User: The target is a DUF3303 domain-containing protein from Actinomycetes.

Target sequence: MLFHIKQSHAPADCPFGSGGSRSLFDGDHPDVTVHGYWLAFPQHTTYLVVETDDIAHLQAFLKPGAGVTLCEITPVSDRPVAPHR

Starting minibinder: MSDRELVEEIARRIFGDVKAEKEFRSEGDNYVYILKIGQFKLILRVPKEVVESQEKIDAFVDQFQ

Modelled complex:
């Protein structure tokens, strides 16, 4: 299942100079595939598209940023929705 | 079934049984269902037209399967 993640932090908690935005998630998690990673640096926000088969893997994936980030996660699809109107 | 109960079942079909604090909202043309899992929010937006028929519900769920 594909998920979009909006991961934000307060300016006071910015990881710049201590590992950057990449330090806020476990990009090497064996059960989470990162399809995309984009920075909105002026807004202290990272956008990700990830794939996993269990929501528990998302908790582990986001654990490095726990306590300093707000994460909004939504399921997304890369498949065409059939016309139904 | 109420529209809320239909959305709750849609979420269960997509995510499985998730033990989390849950919030249901009506926002314009969408229902918004939120699962609060630790420090993150899992957000499902369901167009209100989807709950009008089982065919639309099934098509909506199927896009995530």

Model: Every structure and outcome here is a computed prediction, with no binding measurements behind it.

User: Is binding impaired by F15M/I43L/L44F/K56E in the binder?

Model: Yes, severely: the prediction cannot place this mutant reliably. In the parent, F15 in helix 1 rests against target M1, F3, I55 and P75, while I43 in strand 3 pairs with target I73. Neighboring L44 grazes target P75, and K56 in helix 3 has no stable contact. No single mutation can be blamed.

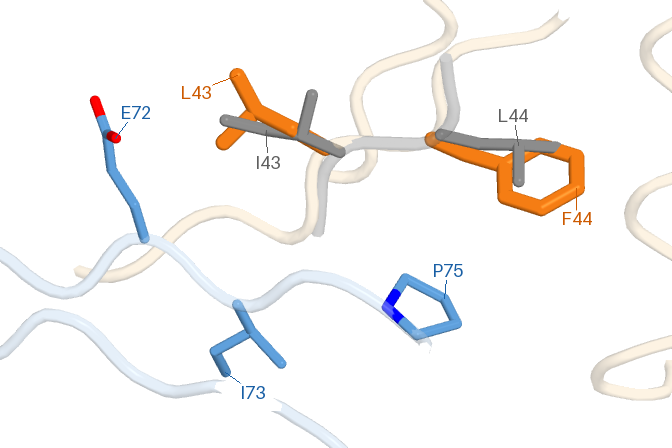
I43L and L44F near target E72, I73 and P75, with old side chains gray, new ones orange and target residues blue. In every panel, a dashed line is a polar contact in that particular model; only those that persist from model to model count as bonds in the text.

User: What is the net effect of L35M/Q39N/E49Y/E52K?

Model: A predicted gain in binding, making this the parent. Loop residue N39 keeps the contact with target A66, trades a hydrogen bond to target G67 for one to the T69 backbone, and adds backbone pairing with target C71. Y49 in helix 2 lies against target R85, which glutamate only brushed. M35 and K52 have no lasting contacts. Extended strand pairing may help, but N39 is not tested alone.

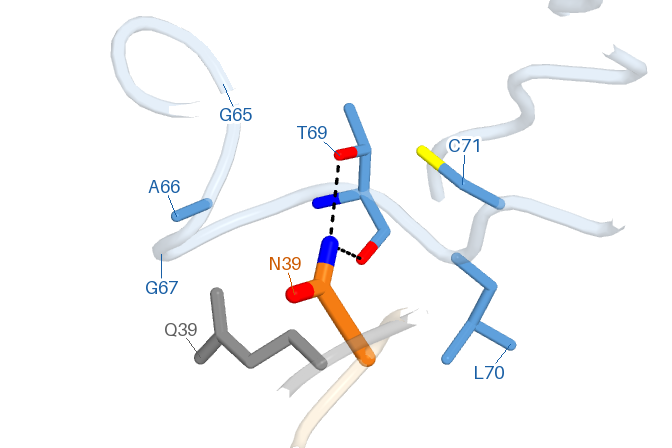
Q39N beside target A66, G67, T69 and C71.

User: Would E55P count as affinity-maturing?

Model: No, predicted affinity stays flat, and the parent is kept. Neither residue at this helix 3 position engages the target. Binder Q63 gains a backbone hydrogen bond to target R79, without evident benefit.

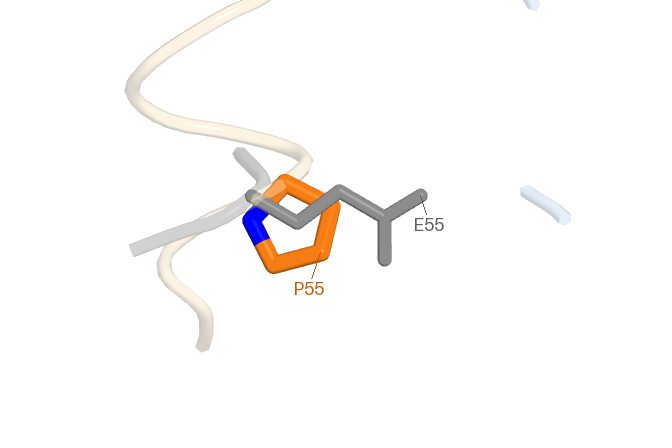
E55P, with no target residue close enough to draw.

User: After F64M, how well does the binder bind?

Model: Far less well, according to the prediction. F64 in helix 3 lies against target P75, V76 and S77, whereas methionine only skims M1, P75 and R79. Binder N39 also loses target A66 and T69. A flexible chain seems a poor substitute for the flat ring.

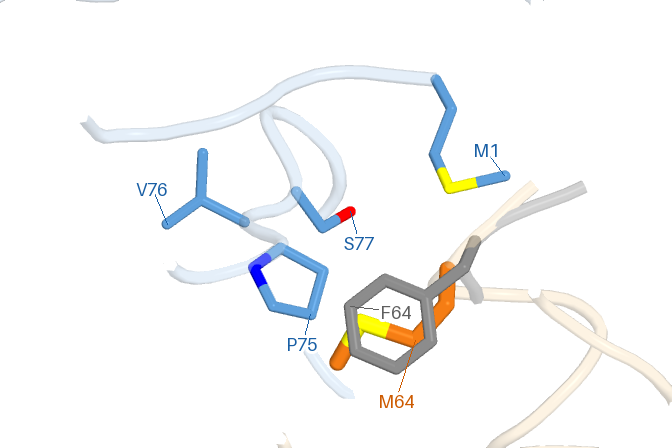
F64M near target M1, P75, V76 and S77.

User: Is binding impaired by F15Y?

Model: Yes, it is predicted to weaken. Tyrosine touches the same target M1, F3, I55 and P75, so the contacts don't explain the loss. Burying a hydroxyl in this nonpolar patch may be costly.

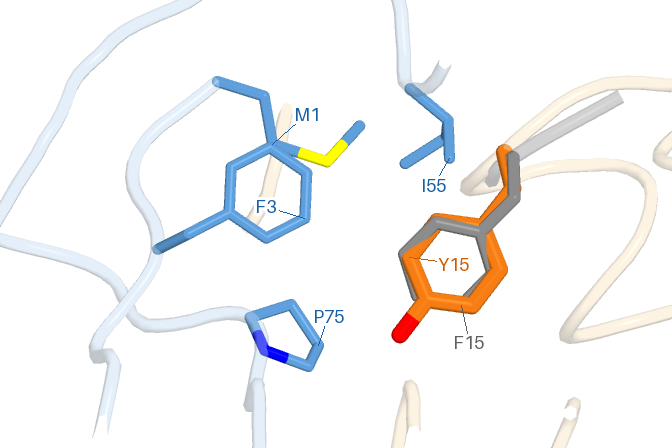
F15Y among target M1, F3, I55 and P75.

User: What is the net effect of N39L/F64A?

Model: A large predicted loss, with no dependable bound structure. Leucine lacks the amide that can hydrogen-bond near target T69, and alanine removes the ring covering target P75 to S77. The F64M result suggests that losing the ring could be enough.

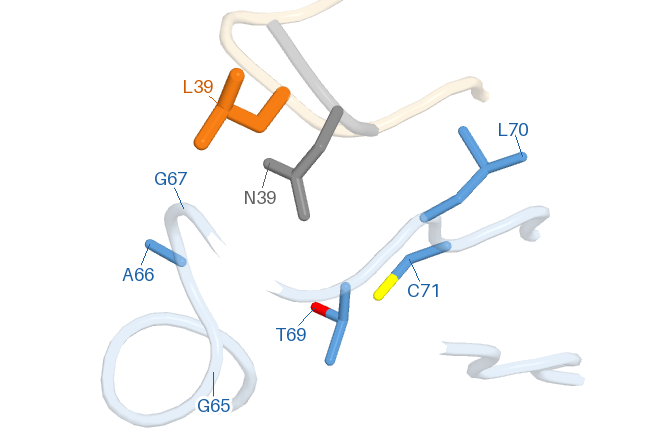
N39L near target A66, T69 and C71.

User: Would L42Q/L44F be affinity-maturing?

Model: No, predicted affinity erodes sharply, and the binder's placement becomes uncertain. L42 in strand 3 sits against target F3, I55 and I73, a greasy site ill suited to glutamine. But L44F, near target P75, is shared with the first mutant, so either could be responsible.

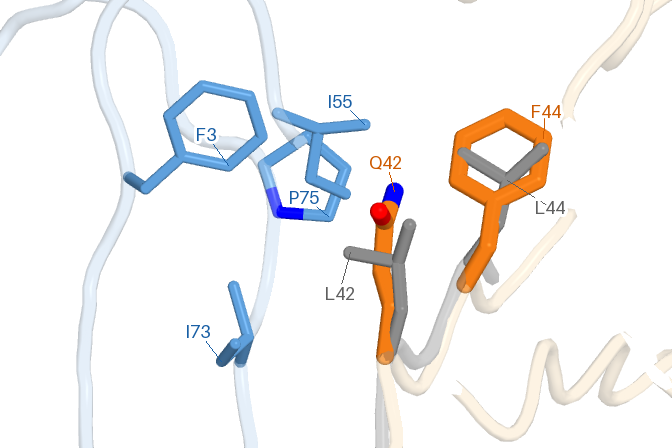
L42Q and L44F near target F3, I55, I73 and P75.

User: After F40L, how well does it bind?

Model: Better than before in the prediction, so L40 is carried forward. In the parent, this strand 3 phenylalanine touches target Q59 and I73. Leucine keeps both and also reaches L62 and C71. The smaller, branched side chain probably fits better between the target's helix and strand.

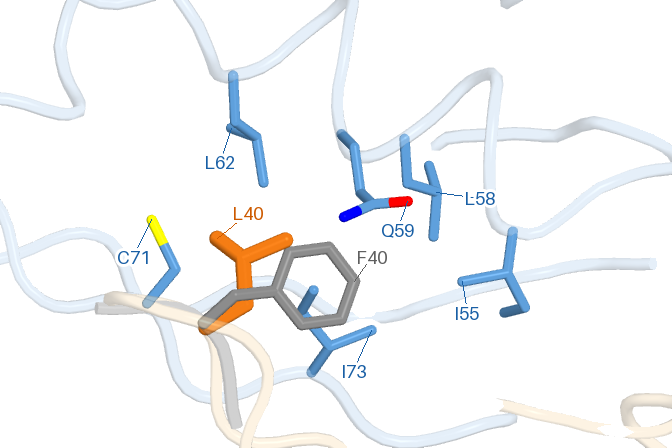
F40L amid target Q59, L62, C71 and I73.

User: Is binding impaired by K41E/F60S?

Model: Yes, heavily, and no trustworthy complex is predicted. In strand 3, K41 pairs its backbone with target C71 and I73 and lies against E72, which glutamate might repel. F60 in helix 3 makes no regular target contact but may support the binder's fold.

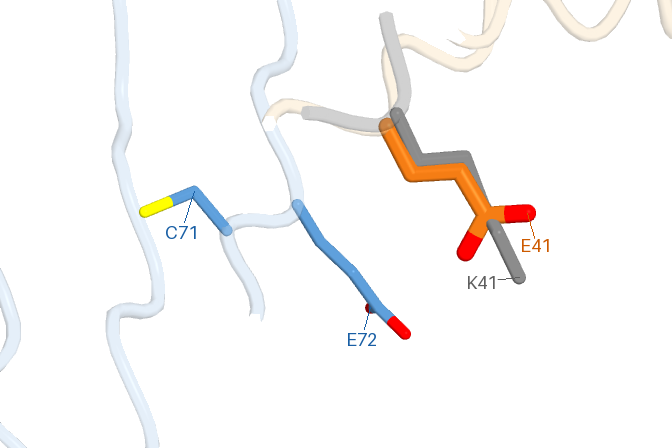
K41E, overlaid on the parent's pose, beside target C71 and E72.

User: What is the net effect of K41V/F60V?

Model: A steep predicted loss in binding. V41 preserves the backbone pairing but loses target E72. V60 just grazes target V81, and binder Q63 adds a hydrogen bond to target R79. Losing lysine beside an acid, or a ring within the binder, could each matter.

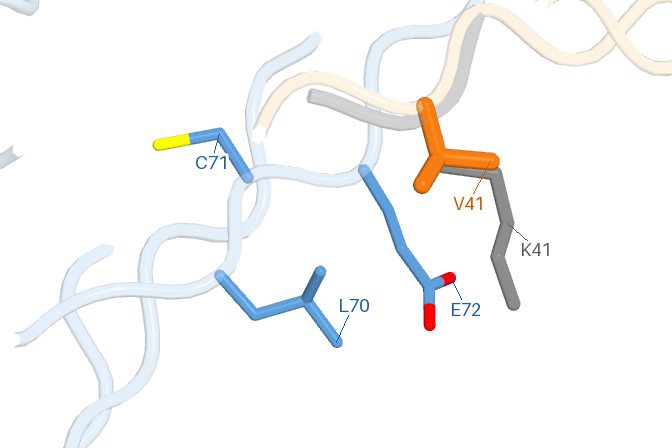
K41V beside target L70, C71 and E72.

User: Would I43T/Q63D mature affinity?

Model: No, it is predicted to erode it. T43 still pairs with target I73 but no longer leans on E72. In helix 3, D63 makes backbone hydrogen bonds to target S77 and R79, yet gives up glutamine's packing against S77 and V81. Both smaller side chains cover less surface, which may explain the drop.

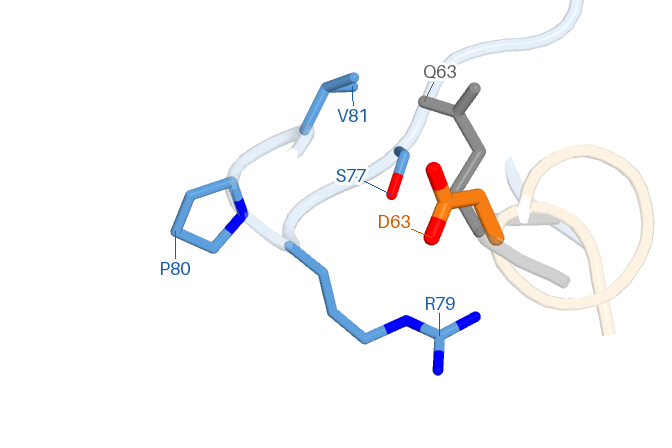
Q63D near target S77, R79 and V81.

User: After I43Y/F60I, how well does it bind?

Model: The prediction says much less well. Y43 retains the contacts with target E72 and I73, I60 stays off the target, and binder Q63 gains hydrogen bonds to target R79 and P80, so the contacts offer no explanation. Every mutant replacing F60 so far fares badly, suggesting a structural role, though each carries another mutation.

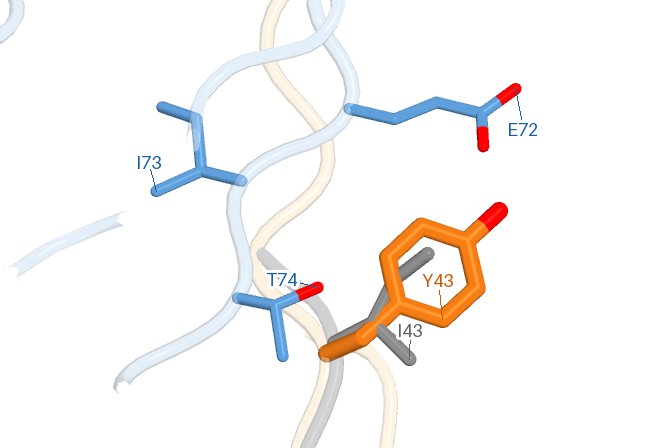
I43Y beside target E72, I73 and T74.

User: Is binding impaired by K56G?

Model: No, it is predicted to be preserved, and the parent stays. Glycine loses only a glancing contact with target H84, which apparently contributes little.

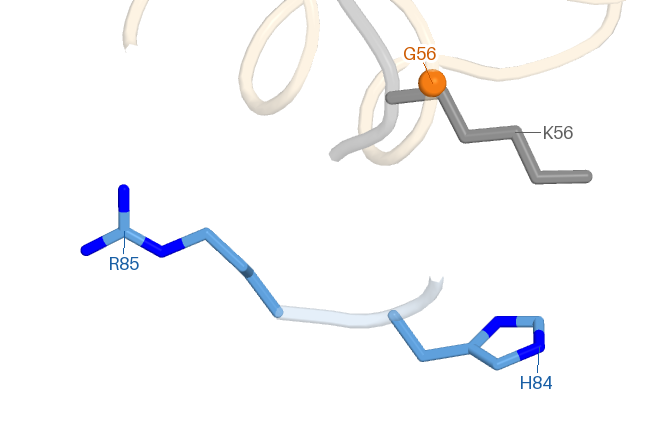
K56G near target H84 and R85.

User: What is the net effect of I37L/L42F?

Model: A net gain in predicted binding, and this becomes the parent. F42 keeps target I55 and I73 and adds L58, while L37 in strand 2 loosens its contact with target Q59. Binder I14 picks up target P75, V18 meets I55, and I43 gains a backbone hydrogen bond to T74, though F15 loses M1. The larger ring plausibly fills the hydrophobic site better, but the two mutations aren't separated.

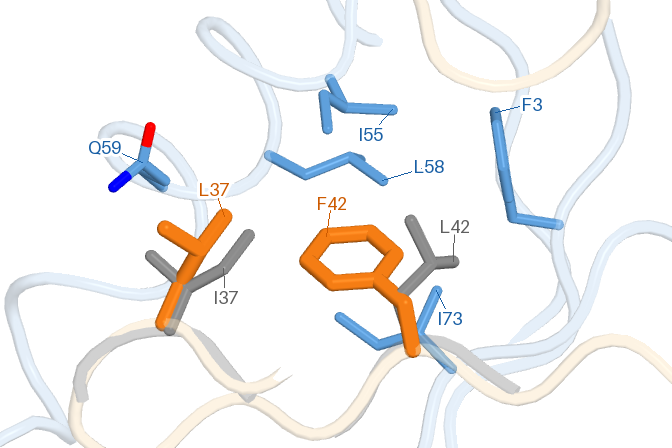
L42F and I37L near target I55, L58, Q59 and I73.

User: Would N39F/I43M/Q63E/F64Y be affinity-maturing?

Model: No, predicted affinity falls a long way. F39 touches target L62, A66 and C71 but forfeits the hydrogen bonds to T69 and C71. M43 loses target E72 and T74, E63 hydrogen-bonds to target S77 but leaves V81, and Y64 loses target M1 and S77. Binder Q65 also releases target R79. The damage may be spread across several sites.

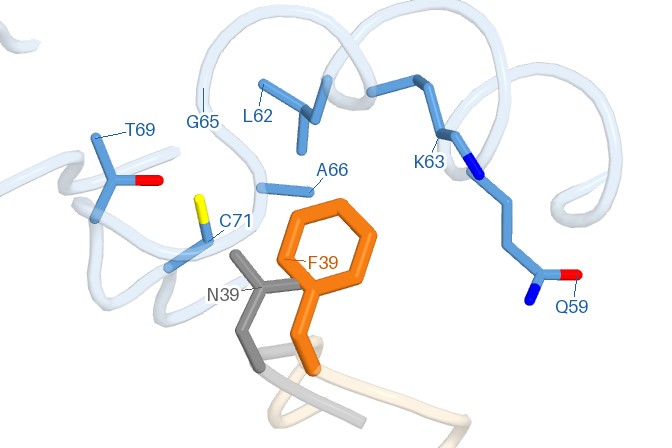
N39F near target L62, A66, T69 and C71.

User: After F64E, how well does it bind?

Model: It is expected to bind far less well. Glutamate only brushes target M1, P75 and V76, where the ring sat snugly. Binder F42, I43 and Q65 lose target L58, T74 and R79 respectively, and new contacts from K41 and K56 don't compensate. As with methionine, the missing ring seems to unsettle distant contacts too.

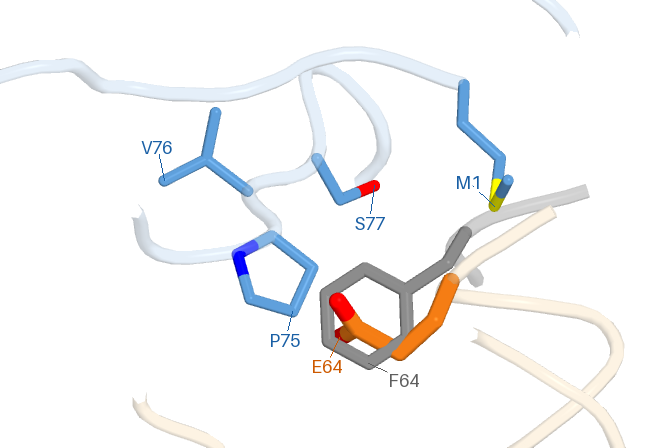
F64E near target M1, P75, V76 and S77.

User: Which design is best overall?

Model: The one carrying L35M/I37L/Q39N/F40L/L42F/E49Y/E52K. It is predicted to bind far better than the start, with a confidently modelled interface.

Its sequence: MSDRELVEEIARRIFGDVKAEKEFRSEGDNYVYIMKLGNLKFILRVPKYVVKSQEKIDAFVDQFQ

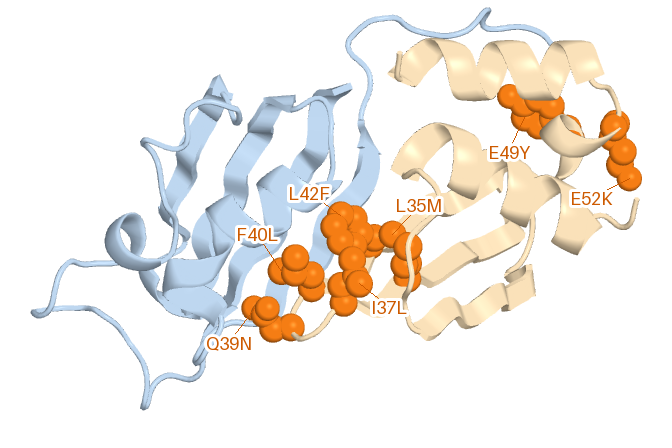
The final complex, with the target pale blue, the binder pale orange and side chains that differ from the start as orange spheres.

User: What does this target want from a binder?

Model: The predictions favor a strand, binder residues 39 to 43, whose backbone pairs with target C71 and I73, flanked by hydrophobic side chains. Leucine beats phenylalanine at 40, against target Q59, L62 and C71. Phenylalanine is favored at 15, against target F3, I55 and P75, and at 64, over target P75 to S77.

From combined mutations, and so less certainly, they favor F42 against target I55, L58 and I73, N39 hydrogen-bonding to target T69, K41 and I43 near target E72, and Q63 against target S77 and V81.

They argue against a hydroxyl at binder position 15 and any replacement tried at 64 and, more tentatively, against a polar residue at 42, phenylalanine at 44 or replacing F60. Binder positions 55 and 56 tolerate proline and glycine, respectively.